# Designing an antibody Fv against an acyl carrier protein

The target was an acyl carrier protein from Cytophagales.

Target sequence: MYVSTTTSPAHSRPSIEQQVFRIISKRKAIRASRVRKTASLARDLRFDTVDVVDIILELERNFSIVIPDEVPLYTVGDFVRYVRDHAAAA

Starting Fv, with heavy (HC) and light (LC) chains each numbered sequentially: VH: QVQLVQSGAEVKKPGSSVKVSCKASGGTFGRSVINWVRQAPGQGLEWMGGILPSFSITNYAQKFQGRVTITADKSTSTAYMELSSLRSEDTAVYYCARIGVGIGGPGHGMDVWGQGTTVTVSS VL: QSVLTQPPSASGTPGQRVTISCSGSSSNIGRGGVNWYQQLPGTAPKLLIYDNNKRPSGVPDRFSGSKSGTSASLAISGLQSEDEADYYCAAIDSRTSEPVFGGGIKLTVL

Predicted starting complex, target first:
Amino acid sequence: MYVSTTTSPAHSRPSIEQQVFRIISKRKAIRASRVRKTASLARDLRFDTVDVVDIILELERNFSIVIPDEVPLYTVGDFVRYVRDHAAAA
Amino acid sequence: QVQLVQSGAEVKKPGSSVKVSCKASGGTFGRSVINWVRQAPGQGLEWMGGILPSFSITNYAQKFQGRVTITADKSTSTAYMELSSLRSEDTAVYYCARIGVGIGGPGHGMDVWGQGTTVTVSS
Amino acid sequence: QSVLTQPPSASGTPGQRVTISCSGSSSNIGRGGVNWYQQLPGTAPKLLIYDNNKRPSGVPDRFSGSKSGTSASLAISGLQSEDEADYYCAAIDSRTSEPVFGGGIKLTVL
């Protein structure tokens, strides 16, 4: 956290969508153009089981959220939607 | 209170295949990573691979790539491990073990283990 | 040989504190969390410690874990006869994306 304690211009930090994209794309150096909301983690991004566990743990830590096992998460967009709906900034 | 119950012991001939089942109950199956770990007599633990059923993602140990196939059936909450081209050194106890995903879970720790399935490969 | 190195055996007497070591590398212990498993004779392994130093529900607080650099330790205080078991360290190897285990250490309680 930083700078965010004041009402800053819109460019003071990335959107939730941008932050989620960064967390996902950093796994295995995936080209940014492949990280689209419709992309399947399994089929399109070819993540392994370790990648998915690490992504979920990093999202929970960064956004101070719980992502329950029963939430259906298949695509990048599913993750963005969940984080947007549950992020602590609310 | 998740439980993993495995299929019974198997005796196999060299060159054949074995398929071991692991049925989960008492918790969520889909977003658990179900791992397969074997232990030869008097030896340590050896990871073979794992599956995350909700994402249909598998990960295989390099040593077993090409001989192991791991699948899951979400409707029955059952994972399977098939090992082909069996040799005498494949004689071991085969365990399934899960990693629960999310806050409050064990990170990458395998927090629930099946009882083990003894596979004996002999002529 | 095992990617993670453990001594083959250790011993102690009831009431003692014993420390069990595990050596790895920057690609495993140095980068991610260490898990410890206890295996009683004839049984499946049981998760004892995860993420270096966290205990699952039901594990007594006399079991503790720590990590320094590429080495990890499991400490058992107030040693009891039921602690006689094999102990395995484990971590993810970042180069292969594989869980890797130490060779195991047999703890004898005299």

Every structure, gain, loss and unchanged result below was computed rather than measured.

## 1. HC Phe55Trp

HC Phe55, in CDR-H2, lay against target Leu41, Val52, Leu73 and Phe79. With tryptophan, predicted binding was about the same, and the starting design remained the reference. The indole lost Leu41 and Phe79, reached Ile56 and Tyr74, and hydrogen-bonded to the Leu73 backbone, apparently an even trade.

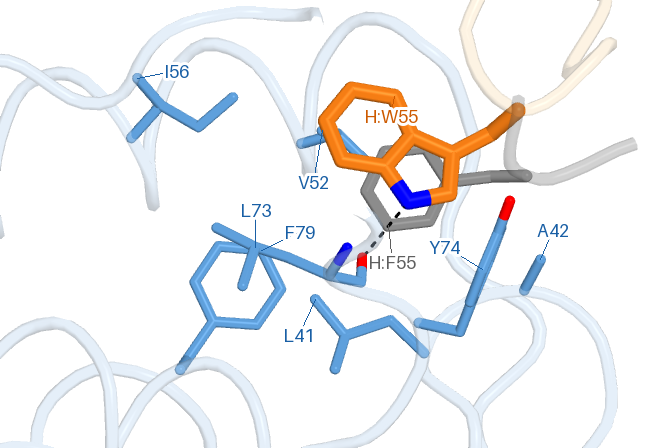
HC Phe55Trp (old side chain gray, new orange) with target Val52, Leu73 and Phe79 (blue). Dashes in these pictures mark polar contacts in a single prediction; the discussion ignores those that don't recur across predictions.

## 2. HC His108Tyr

In CDR-H3, HC His108 touched target Val50 and Val53 and hydrogen-bonded to Asp54. Tyrosine decreased predicted affinity. It kept those partners and added a bond to the Asp54 backbone, so its own contacts did not explain the loss. Elsewhere, HC Arg31 stopped packing against target Ile67.

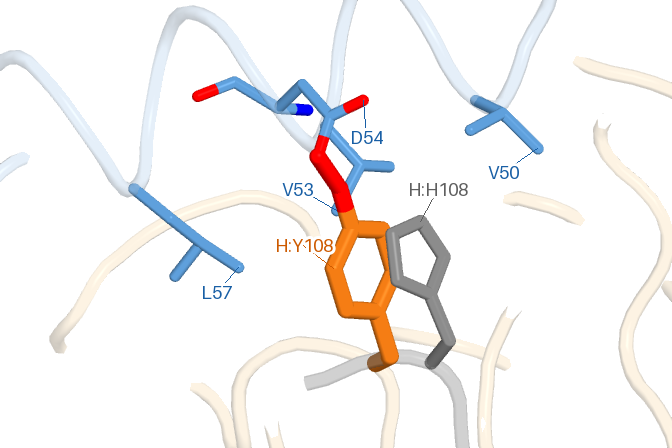
HC His108Tyr beside target Val50, Val53 and Asp54.

## 3. HC Arg31Leu, Asn59Ile and Gly107Val

HC Arg31, in CDR-H1, formed a salt bridge with target Asp69, bonded to the Ile67 and Pro68 backbones and touched Ile56. HC Asn59 (CDR-H2) met target Asp48, while HC Gly107 (CDR-H3) grazed target Val53 and Leu57. The design was far inferior by the score. It could not be placed reliably on the target. Removing two polar side chains near aspartates may have hurt, but no mutation was isolated.

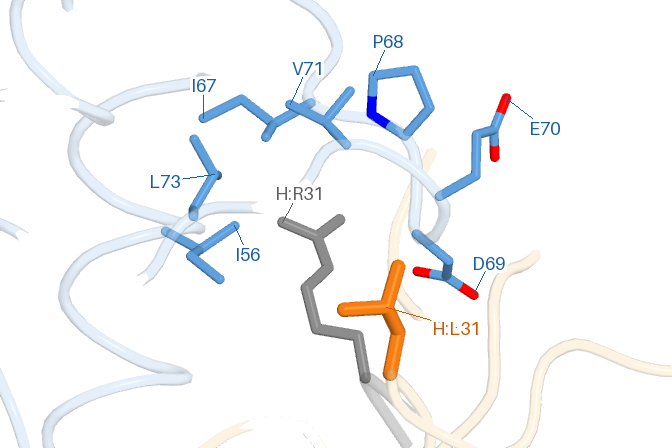
HC Arg31Leu with target Ile67, Pro68 and Asp69.

## 4. HC Arg31Asn, Gly107Arg and His108Tyr

These mutations replaced the HC residues facing target Asp69, Leu57 and Asp54, respectively. Predicted binding was weaker. The pose was too uncertain to reveal new contacts, although HC His108Tyr had already been unfavorable alone.

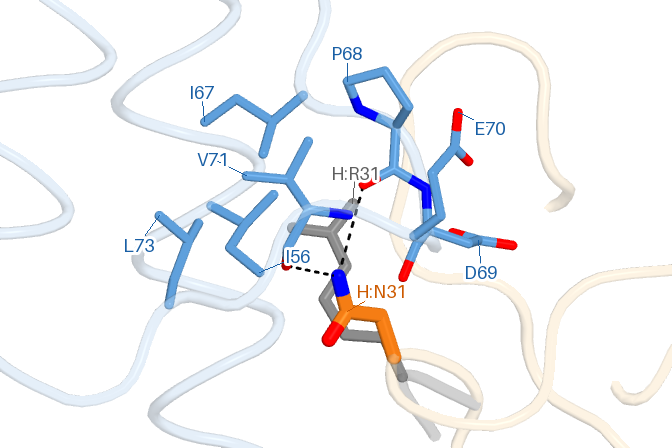
HC Arg31Asn near target Ile67, Pro68 and Asp69.

## 5. HC Ile99Val and Ile103Gly, LC Ile92Val

In CDR-H3, HC Ile99 had no consistent target contact, while HC Ile103 rested on target Glu60 and Val66 and bonded to Glu60 through its backbone. LC Ile92, in CDR-L3, touched target Val50. Together the mutations brought a predicted gain, and this design became the reference.

HC Gly103 kept the Glu60 bond and added a backbone-to-backbone hydrogen bond with target Ile67. HC Val99 grazed target Val53, and LC Val92 retained Val50. HC Arg31 exchanged its packing against target Ile67 for a bond to the Val71 backbone. Glycine may have let the loop approach more closely, but the credit belonged to the set.

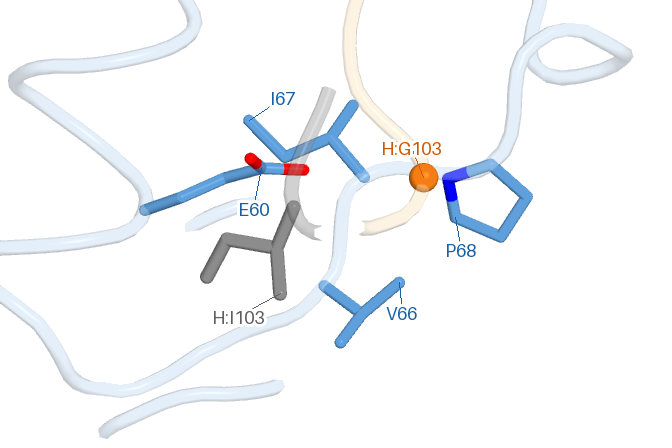
HC Ile103Gly with target Glu60, Val66 and Ile67.

## 6. HC His108Tyr

In the new reference, HC His108 still contacted target Val50, Val53 and Asp54. Tyrosine again gave a predicted loss. It bonded to Asp54 but lost Val53, and HC Phe55 lost target Leu41. The larger ring probably suited this site less well.

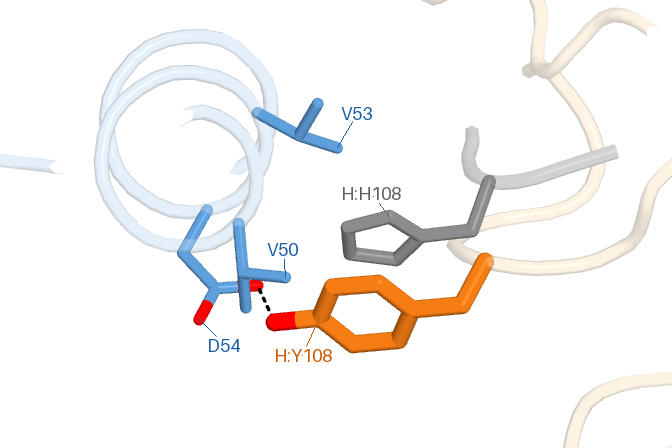
HC His108Tyr facing target Val50, Val53 and Asp54.

## 7. HC Ser54Ala

HC Ser54, in CDR-H2, only brushed target Tyr74. Alanine left predicted affinity essentially unchanged and was not kept. It made the same marginal contact, suggesting that the hydroxyl contributed little.

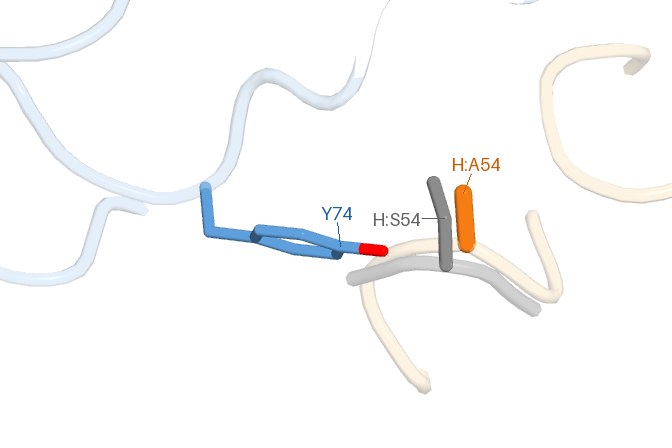
HC Ser54Ala beside target Tyr74.

## 8. HC Gly103Leu

The HC Gly103 backbone bonded to target Glu60 and Ile67. The leucine design was expected to be a weaker binder. Much like the original isoleucine, leucine kept the Glu60 bond and lay against Glu60 and Val66 but lacked the Ile67 bond. Backbone pairing thus seemed more valuable here than side-chain packing.

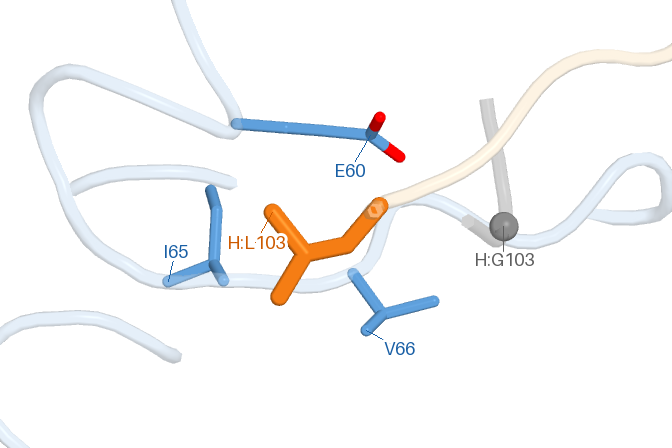
HC Gly103Leu with target Glu60, Ile65 and Val66.

## 9. HC Gly102Leu

The neighboring HC Gly102 made only light contact with target Ile56, Glu60 and Ile67. Predicted affinity decreased with leucine. The new side chain reached Ile56 and Asp69, while HC Phe55 lost target Leu41. Nonpolar bulk beside a carboxylate, or reduced loop flexibility, may have outweighed the added packing.

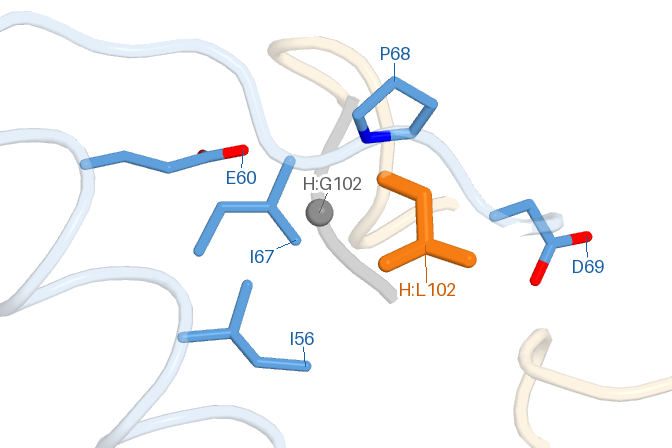
HC Gly102Leu among target Ile56, Glu60, Ile67 and Asp69.

## 10. HC Arg31Asn, Gly107Arg and His108Tyr

HC Arg31 now bonded to the target Pro68 and Val71 backbones and touched Asp69. HC Gly107 still grazed target Val53 and Leu57, and HC His108 held Val50, Val53 and Asp54. On this reference, the combination caused a large predicted loss.

HC Asn31 bonded to the target Pro68 and Asp69 backbones but missed Val71, and HC Tyr108 lost Val50. HC Arg107 lay against target Leu57, close to Arg61. Repulsion between the arginines plausibly contributed, though its effect was not isolated.

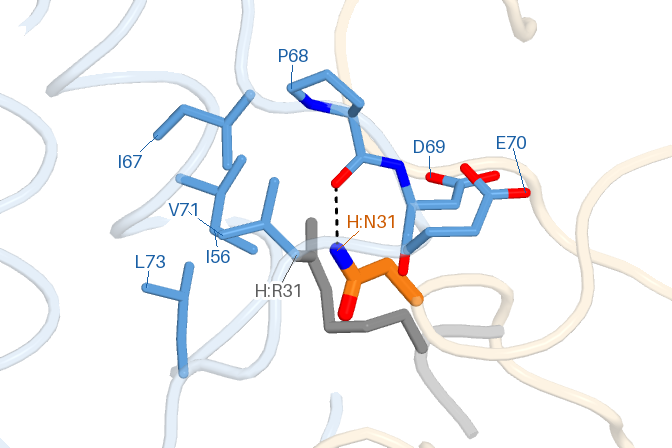
HC Arg31Asn with target Pro68, Asp69 and Val71.

## 11. HC Val101Tyr, Gly102Tyr and His108Val

In CDR-H3, HC Val101 sat against target Val53 and Ile56, HC Gly102 skimmed the surface nearby, and HC His108 bonded to target Asp54. Predicted binding was far weaker. No trustworthy pose emerged. Two tyrosines may have crowded the loop, and a valine side chain could not replace the histidine's hydrogen bond.

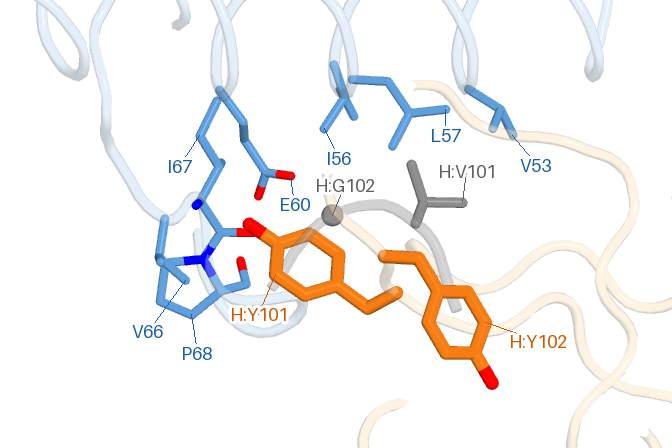
HC Val101Tyr and Gly102Tyr with target Val53, Ile56, Glu60 and Ile67.

## 12. HC Arg31Asp

HC Arg31 engaged the target loop at Pro68, Asp69 and Val71. Aspartate alone made the design far inferior by the score. Its placement was uncertain, but a short, negative side chain would likely lose the backbone bonds and repel target Asp69 and Glu70.

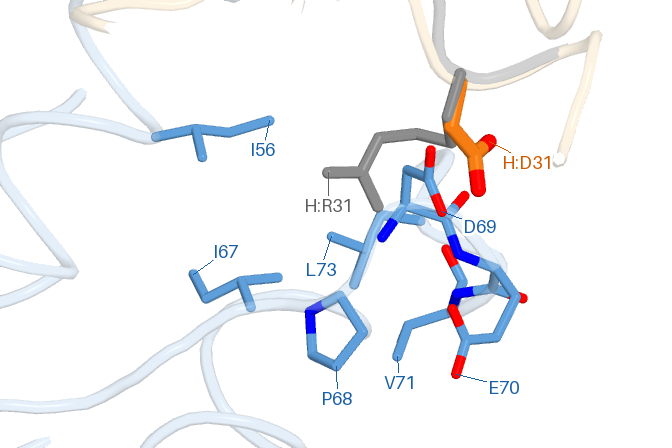
HC Arg31Asp near target Pro68, Asp69, Glu70 and Val71.

## 13. HC Phe55Tyr

HC Phe55 contacted target Leu41, Val52, Leu73, Tyr74 and Phe79. Tyrosine made no appreciable difference to predicted binding, so phenylalanine stayed. Like tryptophan, it gave up Leu41 and Phe79 and bonded to the Leu73 backbone, which may have compensated.

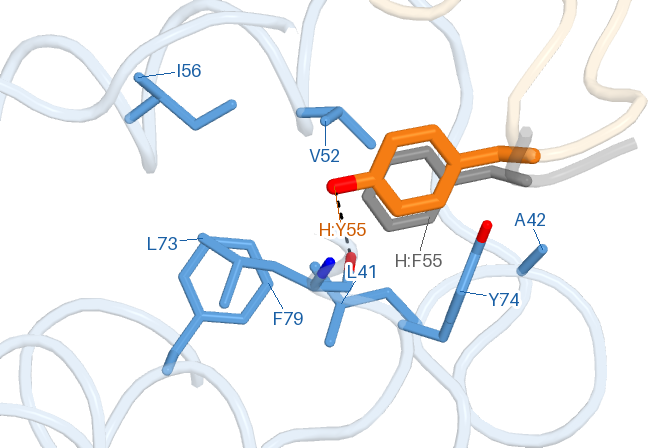
HC Phe55Tyr with target Val52, Leu73, Tyr74 and Phe79.

## 14. HC Ile57Trp

HC Ile57, in CDR-H2, fitted against target Ala42, Phe47, Asp48 and Thr49. A predicted loss followed the mutation. Tryptophan kept Ala42 but otherwise turned to Leu41, Val52 and Tyr74. HC Phe55 lost target Leu41 and Phe79, and HC Arg31 lost its Val71 bond. The indole probably intruded on the patch used by HC Phe55.

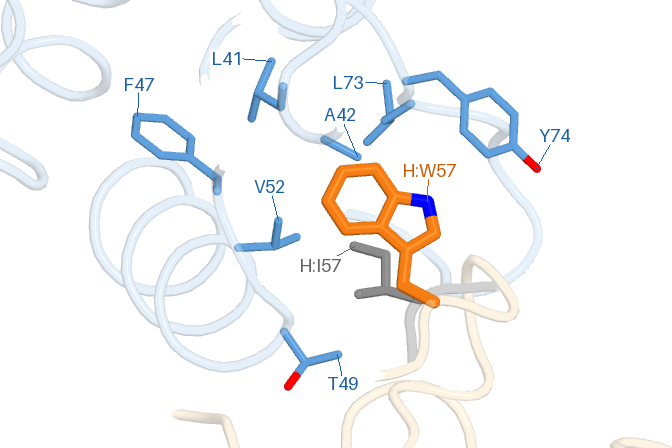
HC Ile57Trp among target Leu41, Ala42, Phe47 and Tyr74.

## 15. HC Asn59Ile

HC Asn59 lay against target Asp48 and Thr49. With isoleucine, predicted affinity decreased sharply. The side chain kept only Thr49, and the pose shifted. HC Thr28 lost target Asp69, while HC Arg31 lost its Pro68 bond and formed a salt bridge with Glu60. A polar residue beside target Asp48 seemed to help position the whole Fv.

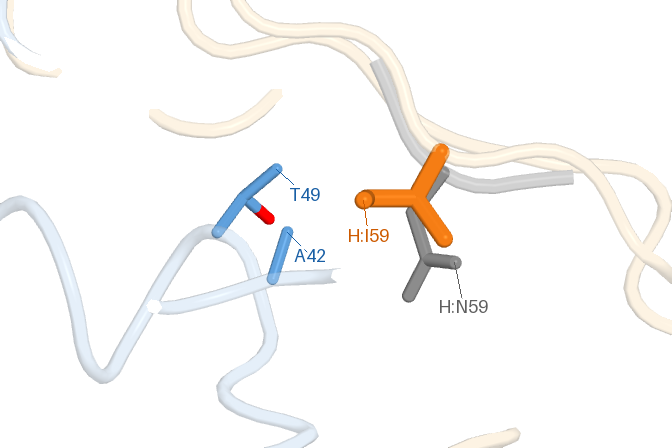
HC Asn59Ile with target Ala42 and Thr49.

## 16. HC Thr28Asn

In CDR-H1, HC Thr28 hydrogen-bonded to target Asp69 and also touched Glu70. The asparagine design was superior by the score and became the reference. HC Asn28 bonded to the Asp69 backbone instead, perhaps with better geometry. The predicted gain came despite HC Phe55 losing target Leu41 and Tyr74.

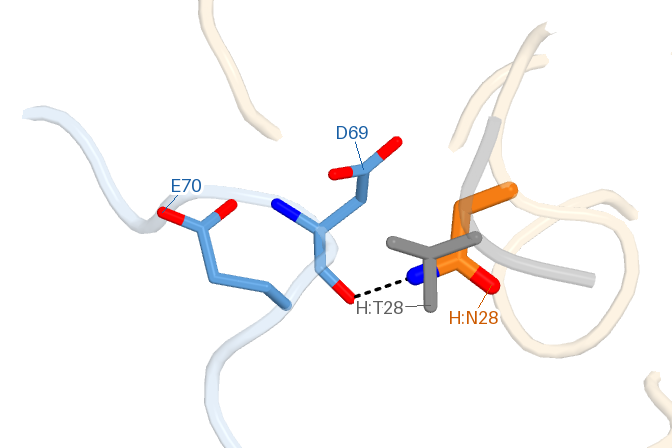
HC Thr28Asn beside target Asp69 and Glu70.

## 17. HC Gly100Pro

HC Gly100, in CDR-H3, made no lasting contact with the target. Predicted binding was stronger with proline, which was kept. Proline made no steady contact either, and the only new feature, LC Lys54 near target Arg61, brought like charges together. The contacts therefore did not explain the gain, although proline may have stiffened the loop in a useful shape.

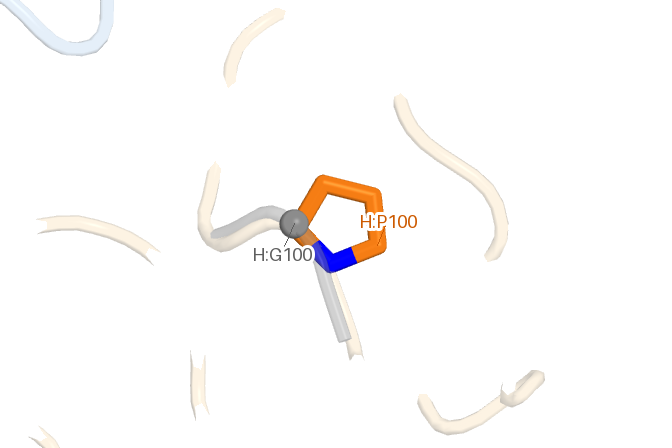
HC Gly100Pro, with no target residue close enough to draw.

## The final design and what the predictions favored

Design 17 was the best overall, carrying HC Thr28Asn, Ile99Val, Gly100Pro and Ile103Gly with LC Ile92Val. It was expected to be a far stronger binder than the starting Fv, and its interface was modelled with confidence.

Final sequence: VH: QVQLVQSGAEVKKPGSSVKVSCKASGGNFGRSVINWVRQAPGQGLEWMGGILPSFSITNYAQKFQGRVTITADKSTSTAYMELSSLRSEDTAVYYCARVPVGGGGPGHGMDVWGQGTTVTVSS VL: QSVLTQPPSASGTPGQRVTISCSGSSSNIGRGGVNWYQQLPGTAPKLLIYDNNKRPSGVPDRFSGSKSGTSASLAISGLQSEDEADYYCAAVDSRTSEPVFGGGIKLTVL

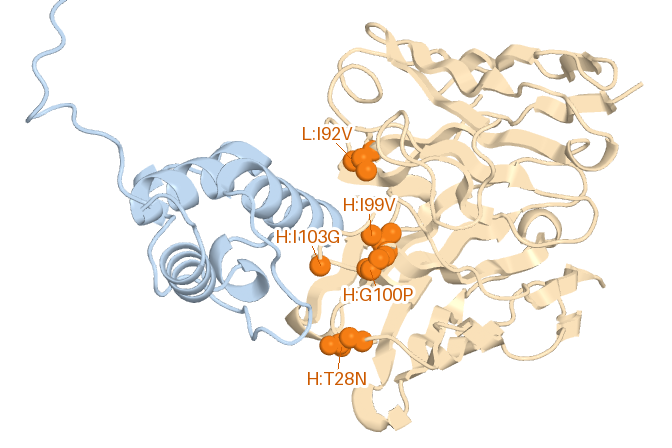
The final complex, with the target pale blue, the binder pale orange and the mutated side chains as orange spheres.

The predictions favored hydrogen-bond donors facing the target's Asp69 loop, namely asparagine at HC 28 and arginine at HC 31. They also favored modest polar side chains beside other target aspartates, with HC Asn59 at Asp48 and HC His108 at Asp54.

The nonpolar patch around target Val52 and Leu73 accepted phenylalanine, tyrosine or tryptophan at HC 55 about equally. Aliphatic HC Ile57, HC Val101 and LC Val92 supplied further packing. In CDR-H3, proline was preferred at HC 100 and glycine at HC 102 and 103, with the HC 103 backbone bonding to target Glu60 and Ile67.

The predictions argued against negative charge at HC 31, nonpolar isoleucine at HC 59, and added bulk at HC 57, 102, 103 or 108.